Side-chain substitutions in a minibinder directed at a Pseudoalteromonas ulvae proteophosphoglycan

The target was a proteophosphoglycan from Pseudoalteromonas ulvae, possibly a single domain of the protein.

Target sequence: MDLAALSHHIEGKRPDLDNWHPPFCGDIDIHIQSDGRWYFQGTEIKRIEMVKLFASVMINEGNQYFLKTPVEKVRIKVDDAPFLIVDYTEKHTDQGLALCLLDNLARTFVLSPKHPLVLQQHSGQTLPYLLLHHGLSAKLNRNVYYQLAQQATEEDGLFMIKSGNHTYRLG

Starting binder, 78 residues: MSIEDYSLVALFIENFLILDKIDEIYEELGIDAEEKLEKILIRMVDALLSGSKEELREIHKELEELLEEAEEERRRRR

The target site comprised a hydrophobic surface (Ile28, Ile30, Phe40, Met50, Leu53, Phe54, Val57, Leu67, Val74), the N-terminal segment from Met1 to Lys13, Arg47, and a loop from Thr69 to Glu72. The binder engaged it mainly through its first two helices. All structures and effects described here were computed by structure prediction rather than measured, and may not reflect real binding. Each step introduced substitutions into the incumbent, the best design up to that point.

1. For Leu8Ile/Val9Pro/Glu14Asp, computed binding was essentially unaltered. Binder Ile8 kept the backbone hydrogen bond to target Glu72, while Pro9 retained target Phe54, Leu67 and Val74 but lost Ile28. Asp14 made no stable contact. Proline was probably tolerated because position 9 lay in the first turn of helix 1, where its missing amide hydrogen costs little. The starting design remained the incumbent.

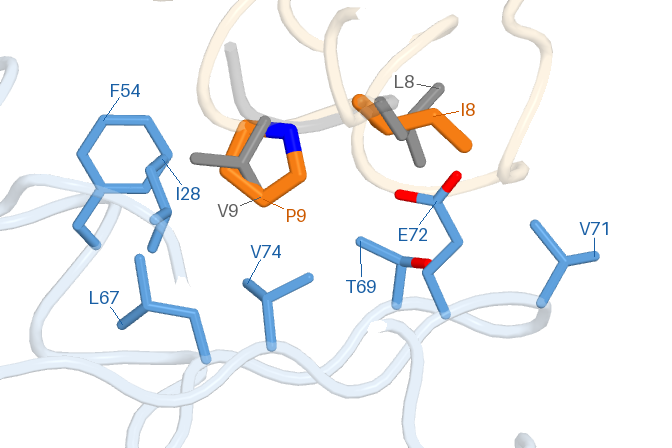
Val9Pro and Leu8Ile near target Phe54, Leu67 and Glu72, with old side chains in gray, new ones in orange and target residues in blue. Here and below, any dashes link polar atoms that lie close in one sampled model; the text counts only contacts that most of the models share.

2. According to the model, Ser7Thr/Ala10Glu increased binding. The original residues, just before and within helix 1, had only grazed the target. Thr7 now packed against target Ile28 and Val74, and Glu10 against Ile28 and Phe40. The added methyl and methylene groups plausibly covered more hydrophobic surface, although their contributions were not separated. This variant became the incumbent.

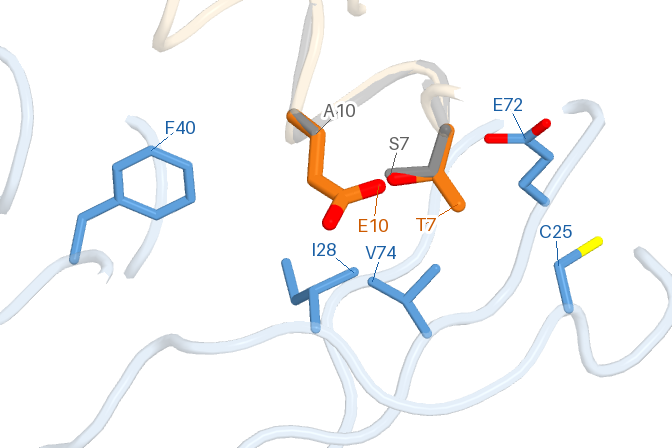
Ser7Thr and Ala10Glu beside target Ile28, Phe40 and Val74.

3. The Phe12Ile/Glu34Tyr/Ser50Phe variant was predicted to perform on par with the incumbent. In helix 1, Ile12 held target Leu53 and Phe54 but lost Met50, which binder Ile13 picked up. In helix 2, Tyr34 exchanged a like-charge approach to target Asp2 for packing on Met1, and Phe50 remained peripheral. An aliphatic residue thus appeared adequate at position 12. The variant was not retained.

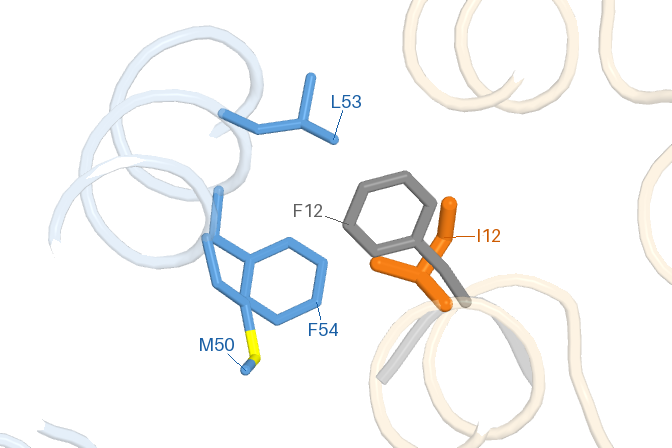
Phe12Ile with target Met50, Leu53 and Phe54.

4. Modelled in complex with the target, Asp20Gln/Glu34Arg/Ile42His seemed no different as a binder. Gln20 replaced the salt bridge to target Arg47 with a hydrogen bond and packing, suggesting that a neutral polar partner sufficed. Arg34 lay against target Asp2 without forming a salt bridge, and His42 packed on target His9 as isoleucine had. The incumbent was kept.

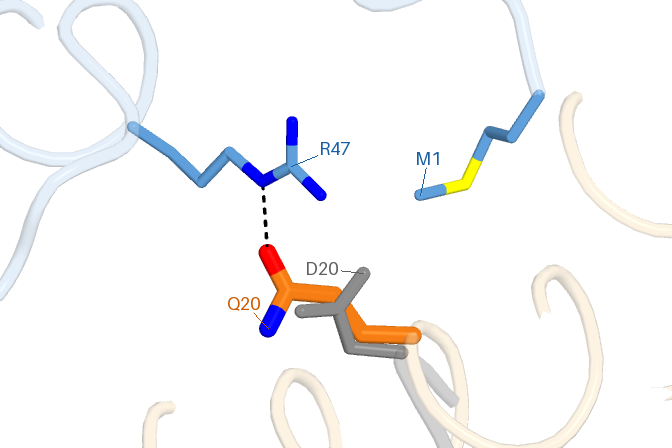
Asp20Gln near target Arg47 and Met1.

5. Phe12Pro/Ile13Leu/Leu48Asp was classed as strongly affinity-reducing in the prediction, and the binder adopted a different pose. Pro12 lost the phenylalanine's packing on target Met50, Leu53 and Phe54. Leu13 moved from target Ile30 and Phe40 toward Leu67, Thr69 and Glu72, and Asp48 in helix 2 lost target Leu53. A proline deeper in helix 1 and a carboxylate facing hydrophobic surface were both plausible causes. The variant was discarded.

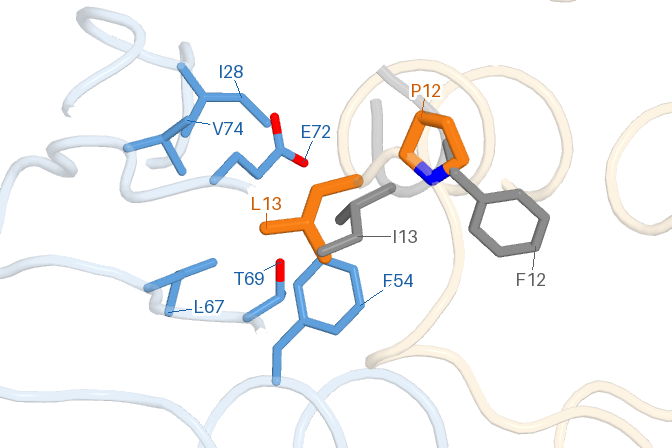
Ile13Leu and Phe12Pro near target Phe54, Leu67 and Glu72, with the old binder superposed on the new pose.

6. For Glu14Val/Asp46Tyr, computed binding was about the same. Position 14 went from marginal contact with target Phe40 and Gln41 to no stable contact. Tyr46 in helix 2 gave up a hydrogen bond to target His9 and a salt bridge to Lys13, packing on Lys13 instead. These polar interactions therefore seemed replaceable. The incumbent was unchanged.

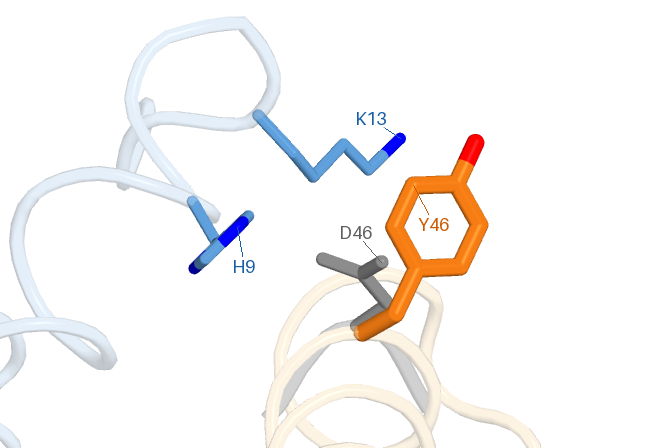
Asp46Tyr with target His9 and Lys13.

7. In the model, Leu8Arg/Asp20Gln/Asp23Lys sharply decreased binding. Arg8 gained a salt bridge to target Glu72 but left Thr69, while binder Lys53 lost its own bridge to Glu72 and binder Val9 lost target Leu67. Lys23 forfeited a hydrogen bond to the target Met1 backbone and placed a positive charge near target Arg47. Gln20 behaved as in step 4, where it was tolerated, implicating one or both new cations. None was carried forward.

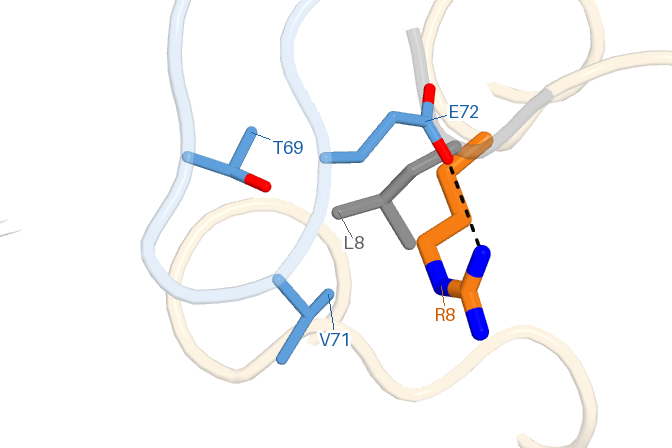
Leu8Arg beside target Thr69, Val71 and Glu72.

8. The Glu34Asn/Glu38Lys variant was predicted to match the incumbent. Asn34 removed the like-charge approach to target Asp2 and only brushed Met1, while Lys38 packed on target Ala5 as glutamate had. Charge on this stretch of helix 2 appeared to matter little, and the incumbent stood.

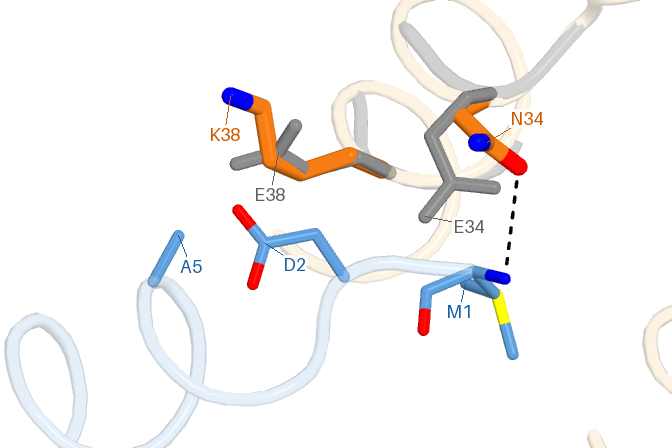
Glu34Asn and Glu38Lys near target Met1, Asp2 and Ala5.

9. In the modelled complex, Ile42Leu/Leu49Glu/Lys53Tyr seemed a weaker binder. Leu42 lost target His9. Glu49 moved from packing on target Lys13 to hydrogen bonding with His9, while binder Asp46 lost that bond. In helix 3, Tyr53 traded the salt bridge to target Glu72 for a hydrogen bond and packing on Val71. Binder Val9 also lost target Leu67. The cost could not be assigned to one substitution, and all were dropped.

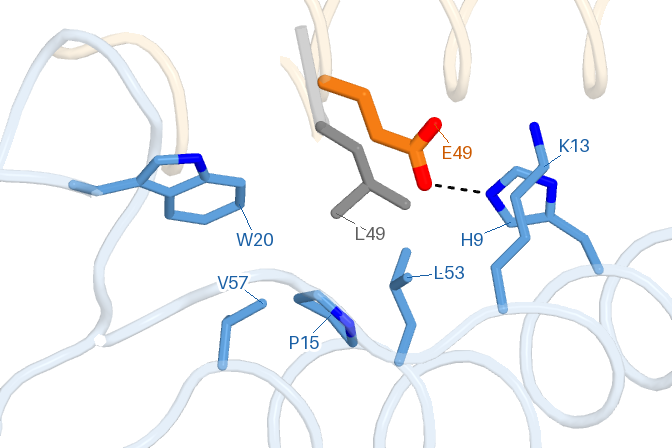
Leu49Glu among target His9, Lys13 and Leu53.

10. Ile42Asn/Ser50Asp was predicted to be affinity-neutral. Asn42 still packed on target His9, and Asp50, like serine, scarcely reached target Pro70. Together with step 4, this suggested that position 42 did not require a hydrophobic side chain. The incumbent was retained.

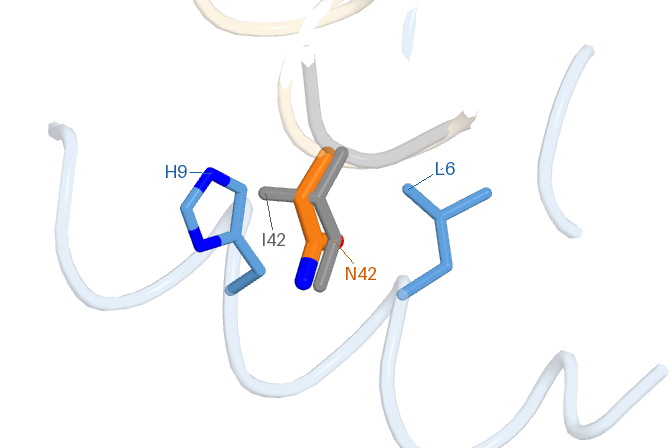
Ile42Asn with target Leu6 and His9.

11. For Val45Ile/Leu49Phe/Lys53Glu, computed binding was weaker. Phe49 extended from target Lys13 to Leu53 and Val57, but binder Ile45 and Leu48 both lost target Leu53, and binder Val9 again lost Leu67. Glu53 could not pair with target Glu72 and made no stable contact. Loss of this salt bridge, shared with steps 7 and 9, may have contributed, as may crowding in helix 2. The variant was rejected.

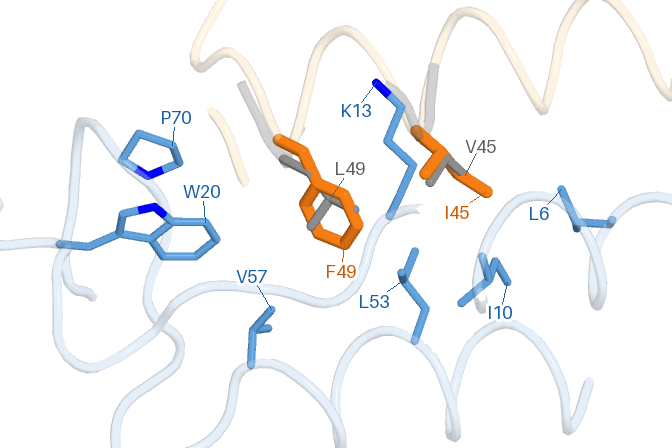
Leu49Phe and Val45Ile near target Leu6, Lys13, Leu53 and Val57.

12. According to the model, Glu14Phe/Leu37Phe/Leu48Phe increased binding. Binder Leu48 had packed only on target Leu53, whereas Phe48 also reached Phe54, Val57 and Thr69. Phe14 turned a marginal contact with target Phe40 into packing, and Phe37 kept the leucine's contact with target Met1. Fuller hydrophobic coverage was the likely explanation, with the largest contact change at position 48, but no substitution was tested alone. This variant became the incumbent.

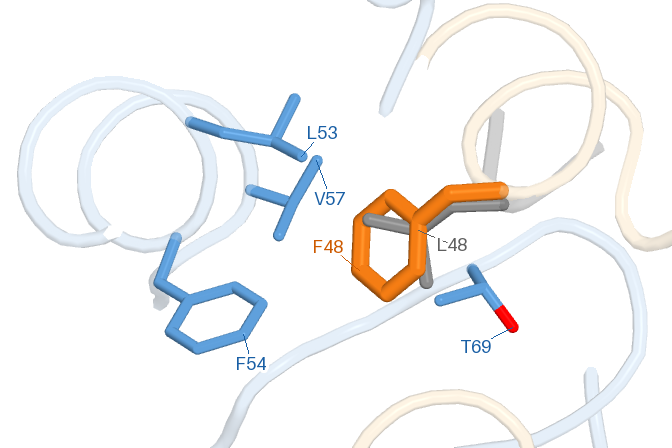
Leu48Phe against target Leu53, Phe54, Val57 and Thr69.

13. The Phe37Ile/Leu49Tyr/Glu64Ile variant was predicted to perform comparably to the incumbent. Ile37 preserved packing on target Met1, and position 64 in helix 3 stayed clear of the target. Tyr49 kept target Lys13 and Leu53, added Pro15 and Val57, and hydrogen bonded to Ser56. The contacts did not explain why these additions brought no gain. The incumbent was kept.

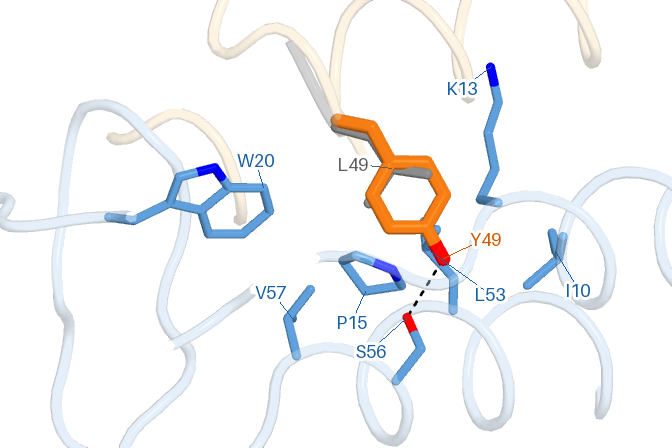
Leu49Tyr with target Lys13, Pro15, Leu53, Ser56 and Val57.

14. Modelled with the target, Glu34His/Ser50Lys/Gly51Ala appeared to bind more weakly. His34 replaced a hydrogen bond to the target Asp2 backbone with packing, and Lys50 lost a slight contact with target Pro70. Ala51, in the loop after helix 2, packed on target Pro70 and Val71, which glycine had only grazed. The contacts offered no clear cause, although the turn may have needed a backbone geometry that favors glycine. The variant was set aside.

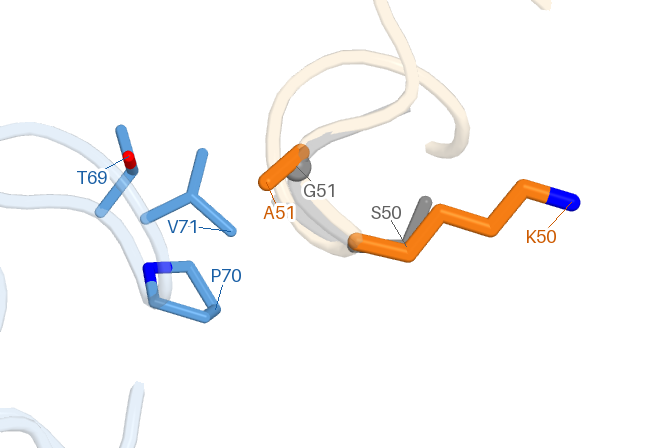
Gly51Ala and Ser50Lys beside target Thr69, Pro70 and Val71.

15. Glu10Tyr/Phe16Ile/Phe48Trp was predicted to be strongly affinity-reducing. Tyr10 preserved packing on target Ile28 and Phe40, but Ile16 in helix 1 kept only Met50, losing Leu3, Leu6 and Arg47. Trp48 lost target Leu53, and binder Val9 lost target Phe54 and Leu67. Isoleucine may have been too short at position 16, and tryptophan too bulky at 48 to let helix 1 seat fully. None was adopted.

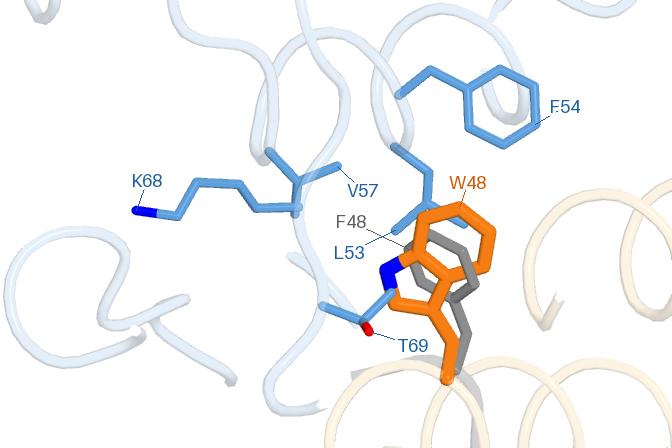
Phe48Trp with target Leu53, Phe54, Val57 and Thr69.

16. For Asp20Glu/Glu34Gln, computed binding was largely unchanged. The longer Glu20 maintained the salt bridge to target Arg47. Gln34 kept the hydrogen bond to the target Asp2 backbone while removing the like charge, again without evident benefit. The incumbent remained.

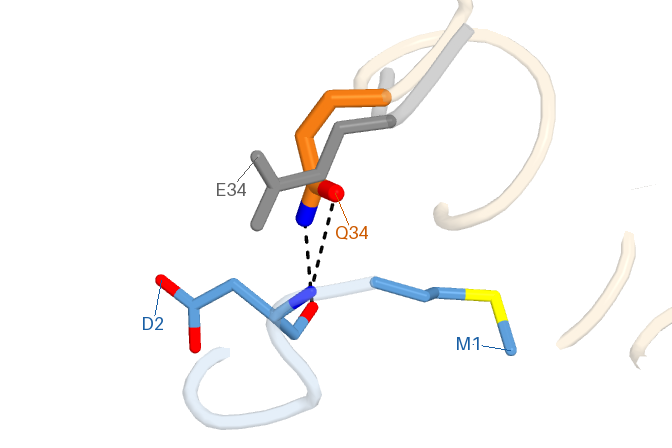
Glu34Gln near target Met1 and Asp2.

17. In the model, Phe16Tyr/Glu38Arg left binding essentially unaffected. Tyr16 lost target Leu3 and Leu6 but, unlike isoleucine in step 15, held both Arg47 and Met50, consistent with a preference for an aromatic ring there. Arg38 loosened the packing on target Ala5 and only skimmed Asp2. The variant was not retained.

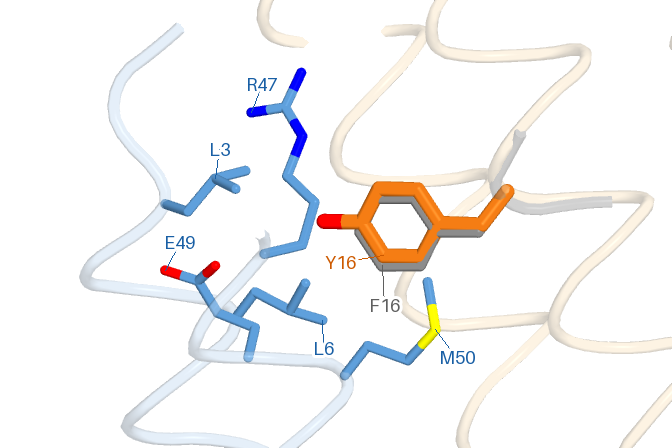
Phe16Tyr among target Leu3, Leu6, Arg47 and Met50.

The best design overall was that of step 12, carrying Ser7Thr/Ala10Glu/Glu14Phe/Leu37Phe/Leu48Phe. It was predicted to bind better than the starting design, with a confidently modelled interface.

Final binder: MSIEDYTLVELFIFNFLILDKIDEIYEELGIDAEEKFEKILIRMVDAFLSGSKEELREIHKELEELLEEAEEERRRRR

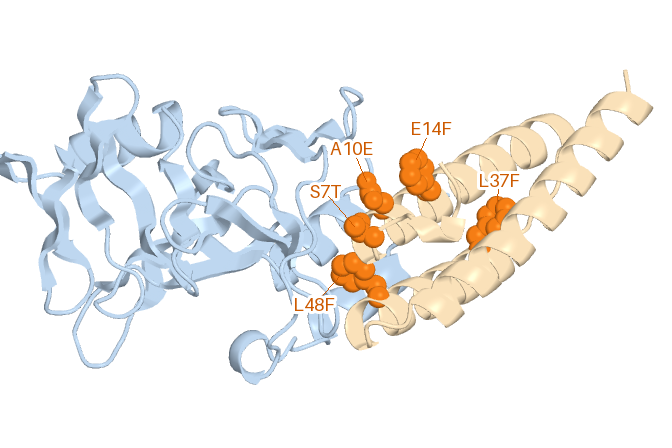
The final complex, with the target in pale blue, the binder in pale orange and side chains differing from the start as orange spheres.

Overall, the predictions favored fuller coverage of the target's hydrophobic surface. Binder Val9, Phe12, Ile13 and Phe48 formed the core around target Phe54, with Thr7, Glu10 and Phe14 extending it over target Ile28 and Phe40. The favored side chains were hydrophobic at binder positions 8, 12 and 13, compact at 9, aromatic at 16 against target Arg47 and Met50, and phenylalanine at 48. Contact between binder Val9 and target Leu67 was lost in several weaker variants and seemed worth preserving. At the rim, the predictions favored binder Lys53 opposite target Glu72 and an acid or amide at position 20 opposite target Arg47, while positions 34, 38, 42 and 46 accepted varied chemistry.

The substitutions to avoid, all inferred from combined changes, were proline at binder position 12, aspartate or tryptophan at 48, isoleucine at 16, positive charge at 8 or 23, and replacement of Gly51 or Lys53.